Designing an antibody against a HalOD1 domain

A phenylalanine ends the chain of our target, a HalOD1 output domain-containing protein from Haloarchaeobius, offering an aromatic ring near strands and loops rich in aspartate.

The target sequence: MAASDDGIPPEPVARGAHDFAIGESISTTVATVLGRAAGMDPTSIRPLYEHIDTDALDALVAHGIETGRGAAVSIDFSVDDFDVCVRGDGEVSVYETF

The starting antibody Fv: VH: QVQLVQSGAEVKKPGASVKVSCKASGYTFTSYDITWVRQAPGQGLEWMGWIDPDSGGTNYAQRLQGRVTMTTDTSTSTAYMELRSLRSDDTAVYYCARVNIYRGFRYSKYFDPWGQGTLVTVSS VL: DIQMTQSPSSLSASVGDRVTITCRASQSIIHKVNWYQQKPGKAPKLLISAASTLQSGVPSRFSGSGSGTDFTLTISSLQPDDFATYYCQQMWSLPLTFGQGTKLEIK

Here is the predicted structure of the unmutated complex.
């Protein structure tokens, strides 16, 4: 008897949504979510520009606002032992690397 | 040069067991996991599991759980895969491969190099 | 389990053609896909990791792209040495799974 596929998709160890109303960059949201994942103060996280072009993150989010289709686009990269996915609608998901 | 050399072909009857060896050279054996992948004649690739030679920790594909055992002997830099209660549909080429980690822009794992393969034929 | 579905299952092409092979994951795997080449009687050979990272020693006519669920392997100008079977493989969650393969034959 074949068992049903019970593979559980990996879940983020931390996630957050960018608050567009407070005037902060998407990079601040990413640092906050990474800090939560790593158990560290966001100010202790190495600067994001060492891992990703932060202008590209800003452009992704701006494109998402302009088109209204930000959920369909994303950028992903790795920071230390974490994989980070940033969607054009401002959702940030952080996973432990496998 | 990094190399994985496997034991020779085997012919087995249903119900028997087979143990395939994979001897590593050219690198620090305990620094990399070893994975096993099989391929039935004319078919695609099936991941069987992997072993951390440093800790002895393993993960096995659910379909094979209970029938497969992976081990290493660090003194000889050799990995082993044993498959028990053989059936005719276990006829395949069995490969070992080294699991690599790249810690760059995108963290990645991949299999490189591969052993030459070991044909195991199960027939009555 | 994550299913990896390749398209096409087989393909005939001529030397010099641009060839595209696709792979779709049953759920998002961000960039966690590898591509392997296998010739008859030989072990698979790694071509690309993390969707787009070309392995050292692999010709630059090979490239990979995609993120999320949809991935492509492209050969920009097919050479005689490229006739083989190609497999995508997800590295997102256990059990690790491969696509069913794409056989590329000479026309």
């Amino acid at each position: 008897m074949a068992a049903s596929d019970d593979g559980i998709p990996p879940e983020p160890v931390a996630r957050g949504a960018h608050d567009f109303a407070i005037g902060e960059s998407i990079s601040t949201t990413v640092a906050t979510v990474l800090g939560r994942a790593a158990g560290m103060d966001p100010t202790s996280i190495r600067p994001l520009y060492e891992h990703i072009d932060t202008d590209a993150l800003d452009a992704l989010v701006a494109h998402g606002i302009e088109t209204g289709r930000g959920a369909a686009v994303s950028i992903d990269f790795s920071v230390d032992d974490f994989d980070v996915c940033v969607r054009g609608d401002g959702e940030v998901s952080v996973y432990e690397t496998f | 040069q990094v190399q994985l050399v496997q034991s020779g072909a085997e012919v087995k009857k249903p119900g028997a067991s087979v143990k395939v060896s994979c001897k590593a050279s050219g690198y620090t054996f305990t620094s990399y996991d070893i994975t096993w992948v099989r391929q039935a004649p004319g078919q695609g690739l099936e991941w069987m599991g992997w072993i951390d030679p440093d800790s002895g920790g393993t993960n096995y594909a659910q379909r094979l759980q209970g029938r497969v055992t992976m081990t290493t002997d660090t003194s000889t830099s050799t990995a082993y895969m044993e498959l028990r209660s053989l059936r005719s549909d276990d006829t395949a080429v069995y490969y070992c491969a080294r699991v690599n980690i790249y810690r760059g822009f995108r963290y990645s794992k991949y299999f490189d190099p591969w052993g030459q393969g070991t044909l195991v034929t199960v027939s009555s | 389990d994550i299913q990896m579905t390749q398209s096409p299952s087989s393909l005939s092409a001529s030397v010099g053609d641009r060839v595209t092979i696709t792979c779709r994951a049953s759920q998002s795997i961000i960039h966690k896909v590898n591509w392997y080449q296998q010739k008859p009687g030989k072990a698979p050979k790694l071509l690309i990791s993390a969707a787009s990272t070309l392995q050292s020693g692999v010709p630059s006519r090979f490239s990979g792209s995609g993120s999320g669920t949809d991935f492509t392997l492209t050969i920009s100008s097919l050479q005689p040495d490229d006739f083989a079977t190609y497999y995508c493989q997800q590295m997102w969650s256990l059990p690790l799974t491969f696509g069913q393969g794409t056989k590329l034959e000479i026309k």

All structures and effects on binding here come from prediction, with nothing measured in a laboratory. Numbering runs sequentially along each chain. Antibody residues are marked heavy or light, and all others belong to the target.

At the start, that phenylalanine, F98, lies against heavy W50 and K109 and light M91, L94 and L96. Heavy R103, heavy R106 and light K32 form salt bridges with D81, D76 and D83, respectively. Each variant is compared with the current lead, initially this design.

What verdict would you give heavy R103S/G104H/K109R? Strongly unfavourable: predicted binding drops sharply. In CDR-H3, serine cannot keep the salt bridge to D81, histidine adds bulk near S78, and arginine alters the group bonding to the F98 backbone. The variant cannot be placed reliably, so the cause stays open.

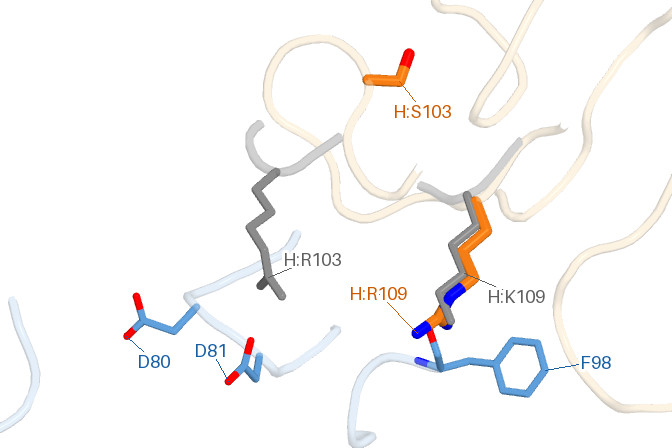
Heavy R103S/K109R overlaid on the lead's pose near D80, D81 and F98, with old side chains gray, new ones orange and target residues blue. Dashes in these pictures mark polar contacts in a single prediction; the description keeps to bonds found in a majority of the models.

Does heavy R103Y/K109R with light I30F favour or disfavour binding? It is predicted to disfavour it heavily, and no dependable complex emerges. The charge facing D81 goes again, and a rigid ring replaces the CDR-L1 isoleucine against D76 and D83. Both variants so far lose heavy R103 and gain heavy R109, so we cannot separate those effects.

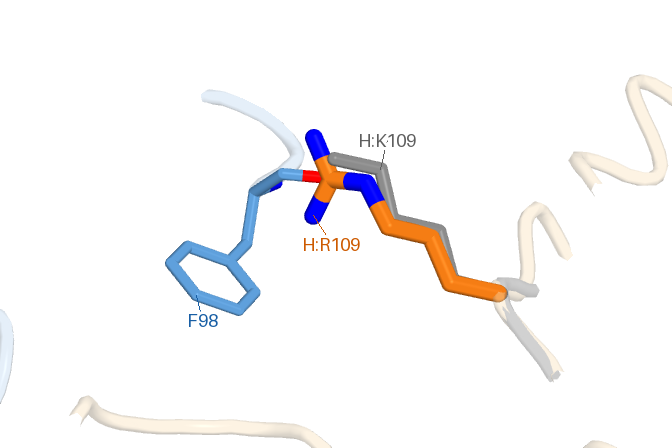
Heavy K109R overlaid on the lead's pose beside F98.

Which label fits light W92F/S93A: beneficial, detrimental or neutral? Neutral, by prediction. In CDR-L3, the smaller ring still rests against P10 and Y95, and alanine meets P10 as serine did. These contacts apparently need neither the full indole nor the hydroxyl. The lead stays.

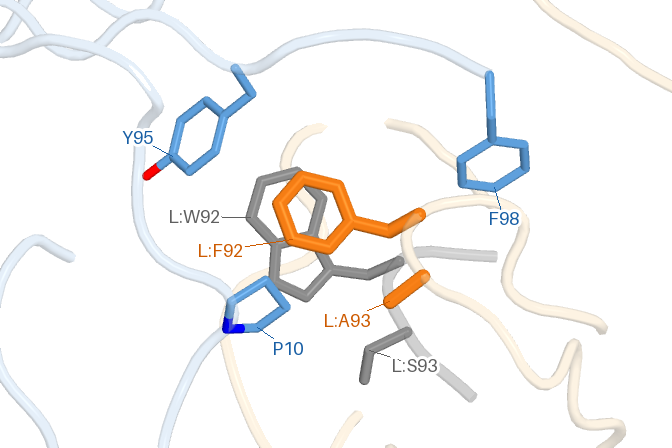
Light W92F/S93A with P10, Y95 and F98.

How would you judge heavy Y107R with light S93A? Favourable: computed binding rises, and this becomes the current lead. The CDR-H3 arginine keeps the hydrogen bonds tyrosine made to S78 and the F98 backbone, adding a salt bridge to D81 and hydrogen bonds to T97. Light W92 also reaches T97, although heavy K109 loses its bond to F98. Light A93 still just meets P10, so a positive charge amid acids is the likelier explanation.

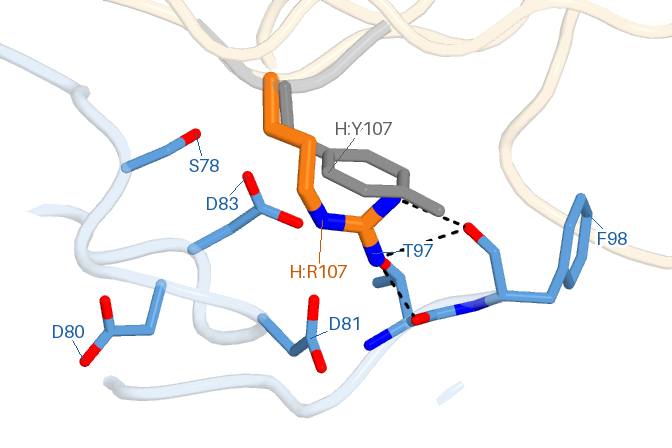
Heavy Y107R among S78, D81, T97 and F98.

Would heavy Y102N with light Q27I help or hinder binding? It is predicted to help, and both swaps carry forward. Heavy position 102 in CDR-H3 has no lasting target contact either way, while the CDR-L1 isoleucine only grazes P9, where glutamine rested. The contacts do not explain this gain.

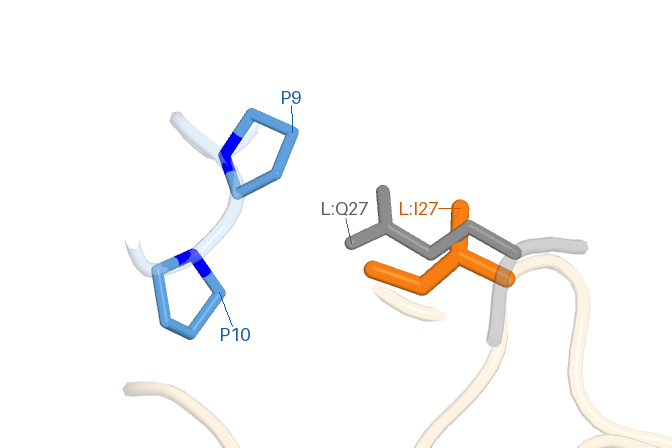
Light Q27I beside P9 and P10.

Is heavy K109Q with light L96V beneficial, detrimental or neutral? Severely detrimental in the prediction, with no reliable placement. Both original residues lie against F98. Glutamine puts a polar amide by the ring and valine shortens the CDR-L3 side chain, which together may leave it poorly enclosed.

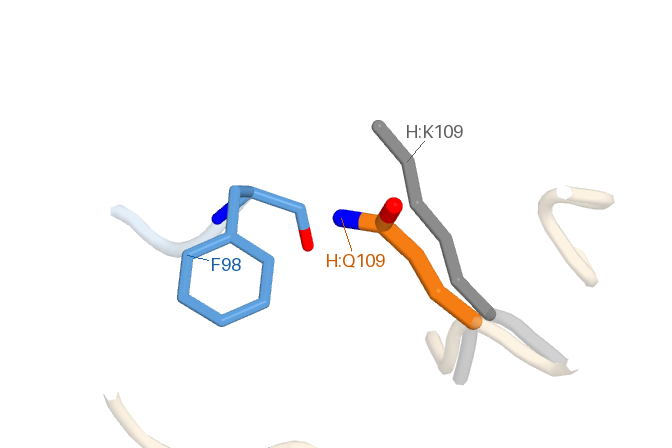
Heavy K109Q overlaid on the lead's pose next to F98.

What is your verdict on light W92F/L96I? Unfavourable: modelled binding goes down. Isoleucine still meets F98, and light I30 gains C85, but phenylalanine lacks tryptophan's reach to T97. Heavy R107 also loses its hydrogen bonds to the T97 and F98 backbone, suggesting a looser hold on the target's tail.

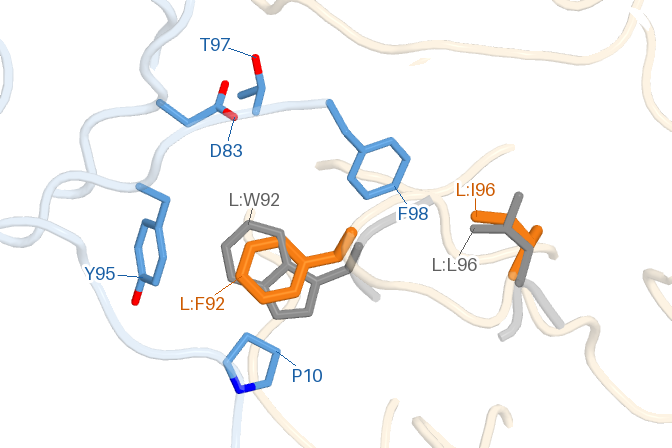
Light W92F/L96I with P10, Y95, T97 and F98.

Does heavy W50F/R107H work for binding or against it? Strongly against, the prediction says. The smaller CDR-H2 ring still touches F98. Histidine keeps the backbone bond to S78 and finds D80, but gives up arginine's salt bridge, made to D83 in this lead, and its bonds to T97 and F98. Light I30 leaves D76 too. A short, mostly uncharged ring probably cannot span acids and tail.

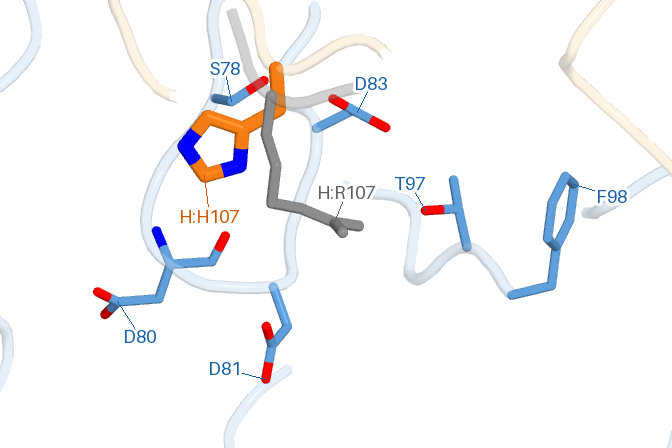
Heavy R107H among S78, D80, D83, T97 and F98.

How would you label heavy K109V with light I30L/W92F? Beneficial by prediction, making it the current lead. Valine offers F98 a wholly nonpolar neighbour, and leucine extends from D76 and D83 to C85 and Y95. Better hydrophobic fit may outweigh the losses: light F92 leaves T97, light M91 leaves F98, and hydrogen bonds disappear between light S67 and D76 and between heavy R107 and the T97 backbone. No swap earns the credit alone.

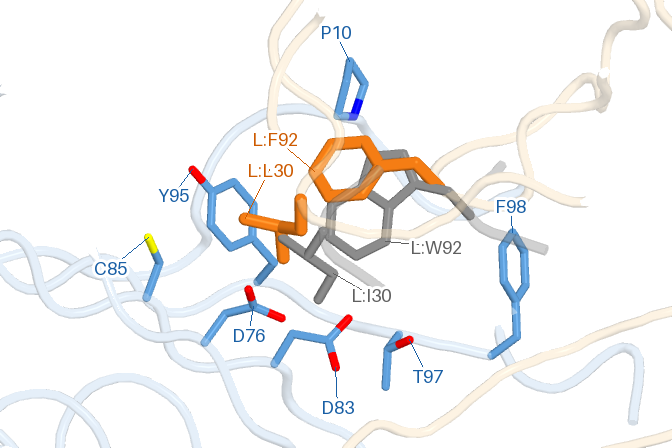
Light I30L/W92F with P10, D76, D83, C85 and Y95.

What would you say of heavy D33E/R103K? Neutral: expected binding is flat, and the lead stays. In CDR-H1, aspartate touches M1 and bonds to the A2 backbone, while the longer glutamate shifts to A2 and A3. Heavy R103 has by now no persistent target contact, and lysine adds none.

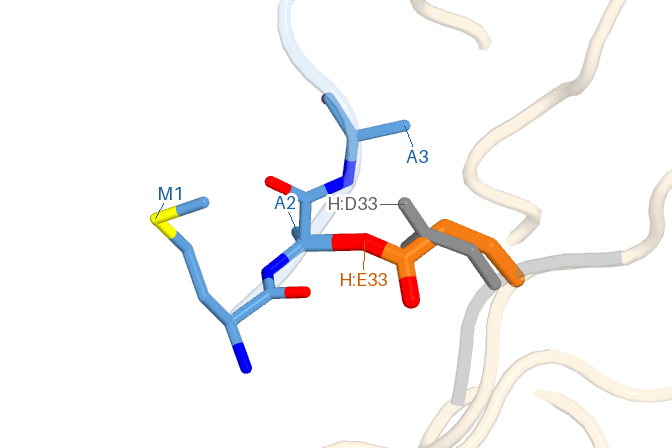
Heavy D33E beside M1, A2 and A3.

Is binding favoured or disfavoured by heavy R107K with light K32A? It is greatly disfavoured in the model, which settles on no trustworthy complex. Alanine removes the CDR-L1 salt bridge to D83, and lysine has fewer hydrogen-bond donors than the arginine linking D80, D81 and F98. Weakening both acid-facing positions may be too much.

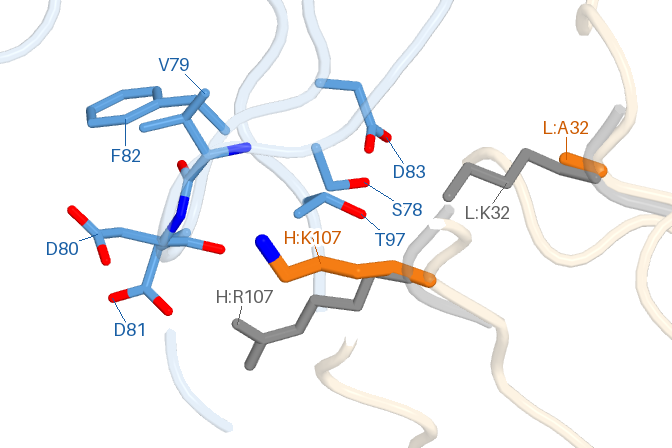
Heavy R107K and light K32A overlaid on the lead's pose near D80, D81, D83 and T97.

Beneficial, detrimental or neutral: which describes heavy R107F with light I27R/A93I? Highly detrimental, as predicted, and the binding arrangement is unresolved. Phenylalanine cannot pair with D81, while both light swaps enlarge side chains against P10. Lost charge, crowding or both could be responsible.

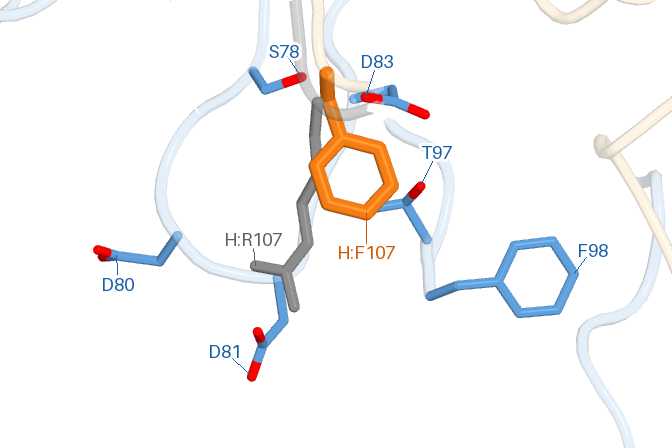
Heavy R107F overlaid on the lead's pose near S78, D81, T97 and F98.

What verdict suits heavy R103K with light L96I? Neutral: computed binding holds level, and neither swap is kept. Heavy position 103 remains without a stable partner, and isoleucine meets F98 as leucine does, presumably because size and hydrophobicity are preserved.

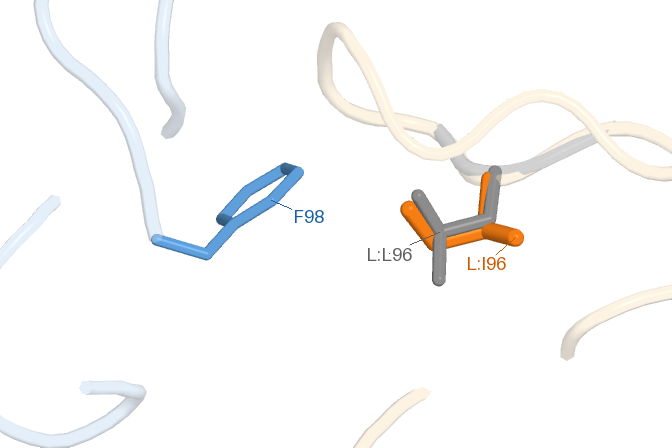
Light L96I against F98.

Does heavy D33E with light L96I promote or oppose binding? It is predicted to do neither. Light I96 maintains the F98 contact, while glutamate this time lets go of the target's first residues. That those contacts vanish without evident cost suggests they contribute little.

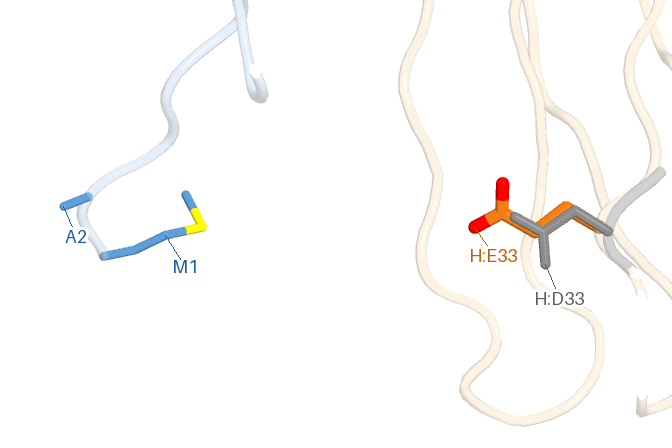
Heavy D33E near M1 and A2.

Which label would you choose for heavy D33Y/N59Y? Detrimental, with a large predicted loss and no credible placement. Large rings replace the aspartate by M1 and A2 and the CDR-H2 asparagine that brushes A2, D5 and G7. Even a lightly engaged edge may lack room for such bulk.

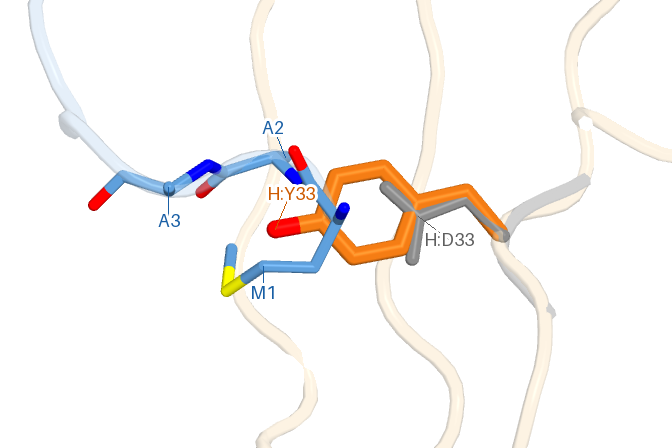
Heavy D33Y overlaid on the lead's pose near M1, A2 and A3.

How do you rate light Q55H/L96I? Neutral: predicted binding is about the same. Light position 55 in CDR-L2 makes no regular target contact with either residue, and isoleucine again meets F98. Light K32 gains a hydrogen bond to T97 without apparent benefit, so the lead stands.

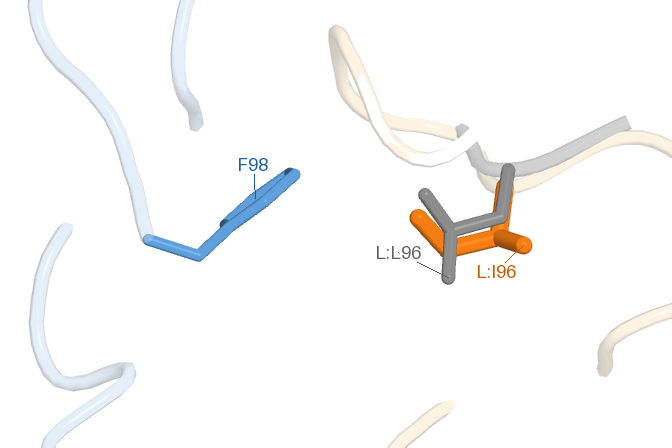
Light L96I beside F98.

Would heavy D33E/R106K/R107K favour or disfavour binding? It disfavours predicted binding. Heavy K106 still touches D76 but loses arginine's salt bridge and its bond to that residue's backbone. Heavy K107 retains S78, D81 and F98 and bonds to T97, yet loses D80, and heavy E33 leaves M1 and A2. Since the glutamate was tolerated before, the lysines are the likelier cause: charge alone seems not to replace arginine's broad hydrogen-bonding head.

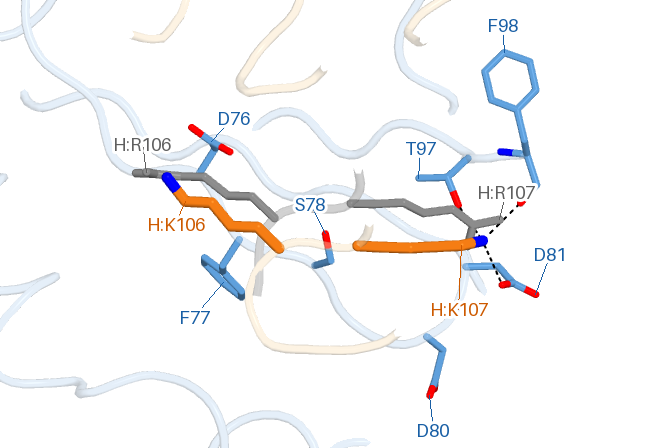
Heavy R106K/R107K with D76, S78, D80, D81, T97 and F98.

The best design overall carries heavy Y102N/Y107R/K109V and light Q27I/I30L/W92F/S93A. It is predicted to bind far better than the start, with moderate confidence in the modelled interface.

Its sequence: VH: QVQLVQSGAEVKKPGASVKVSCKASGYTFTSYDITWVRQAPGQGLEWMGWIDPDSGGTNYAQRLQGRVTMTTDTSTSTAYMELRSLRSDDTAVYYCARVNINRGFRRSVYFDPWGQGTLVTVSS VL: DIQMTQSPSSLSASVGDRVTITCRASISILHKVNWYQQKPGKAPKLLISAASTLQSGVPSRFSGSGSGTDFTLTISSLQPDDFATYYCQQMFALPLTFGQGTKLEIK

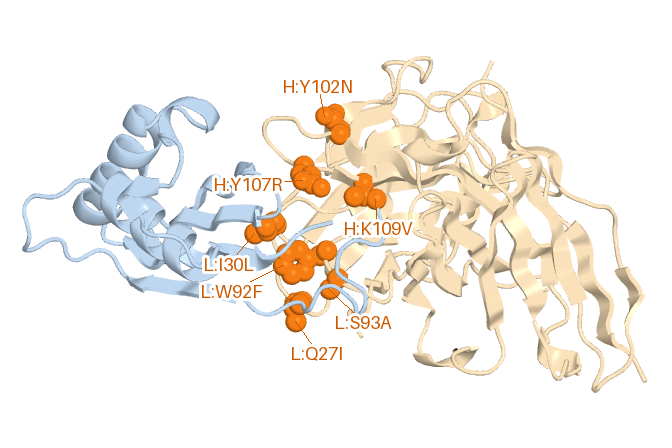
The final complex, with the target pale blue, the antibody pale orange and side chains changed from the start as orange spheres.

What, then, does this target want? The predictions favour positive side chains facing its acids: arginine at heavy 106 for D76, arginine at heavy 107 for D81 and the nearby backbone, and lysine at light 32 for D83. Heavy F105, never varied, lies against I52 and F77 and pairs its backbone with S78.

They also favour nonpolar surroundings for F98, supplied by heavy W50 and V109, light L94, and leucine or isoleucine at light 96. Light L30 covers C85 and Y95, while an aromatic at light 92 and a small residue at light 93 suit P10.

Although the swaps were always tested in combination, the predictions argue against replacing either of those arginines, removing the light K32 charge, putting arginine or glutamine at heavy 109, or crowding the target's first residues with large rings.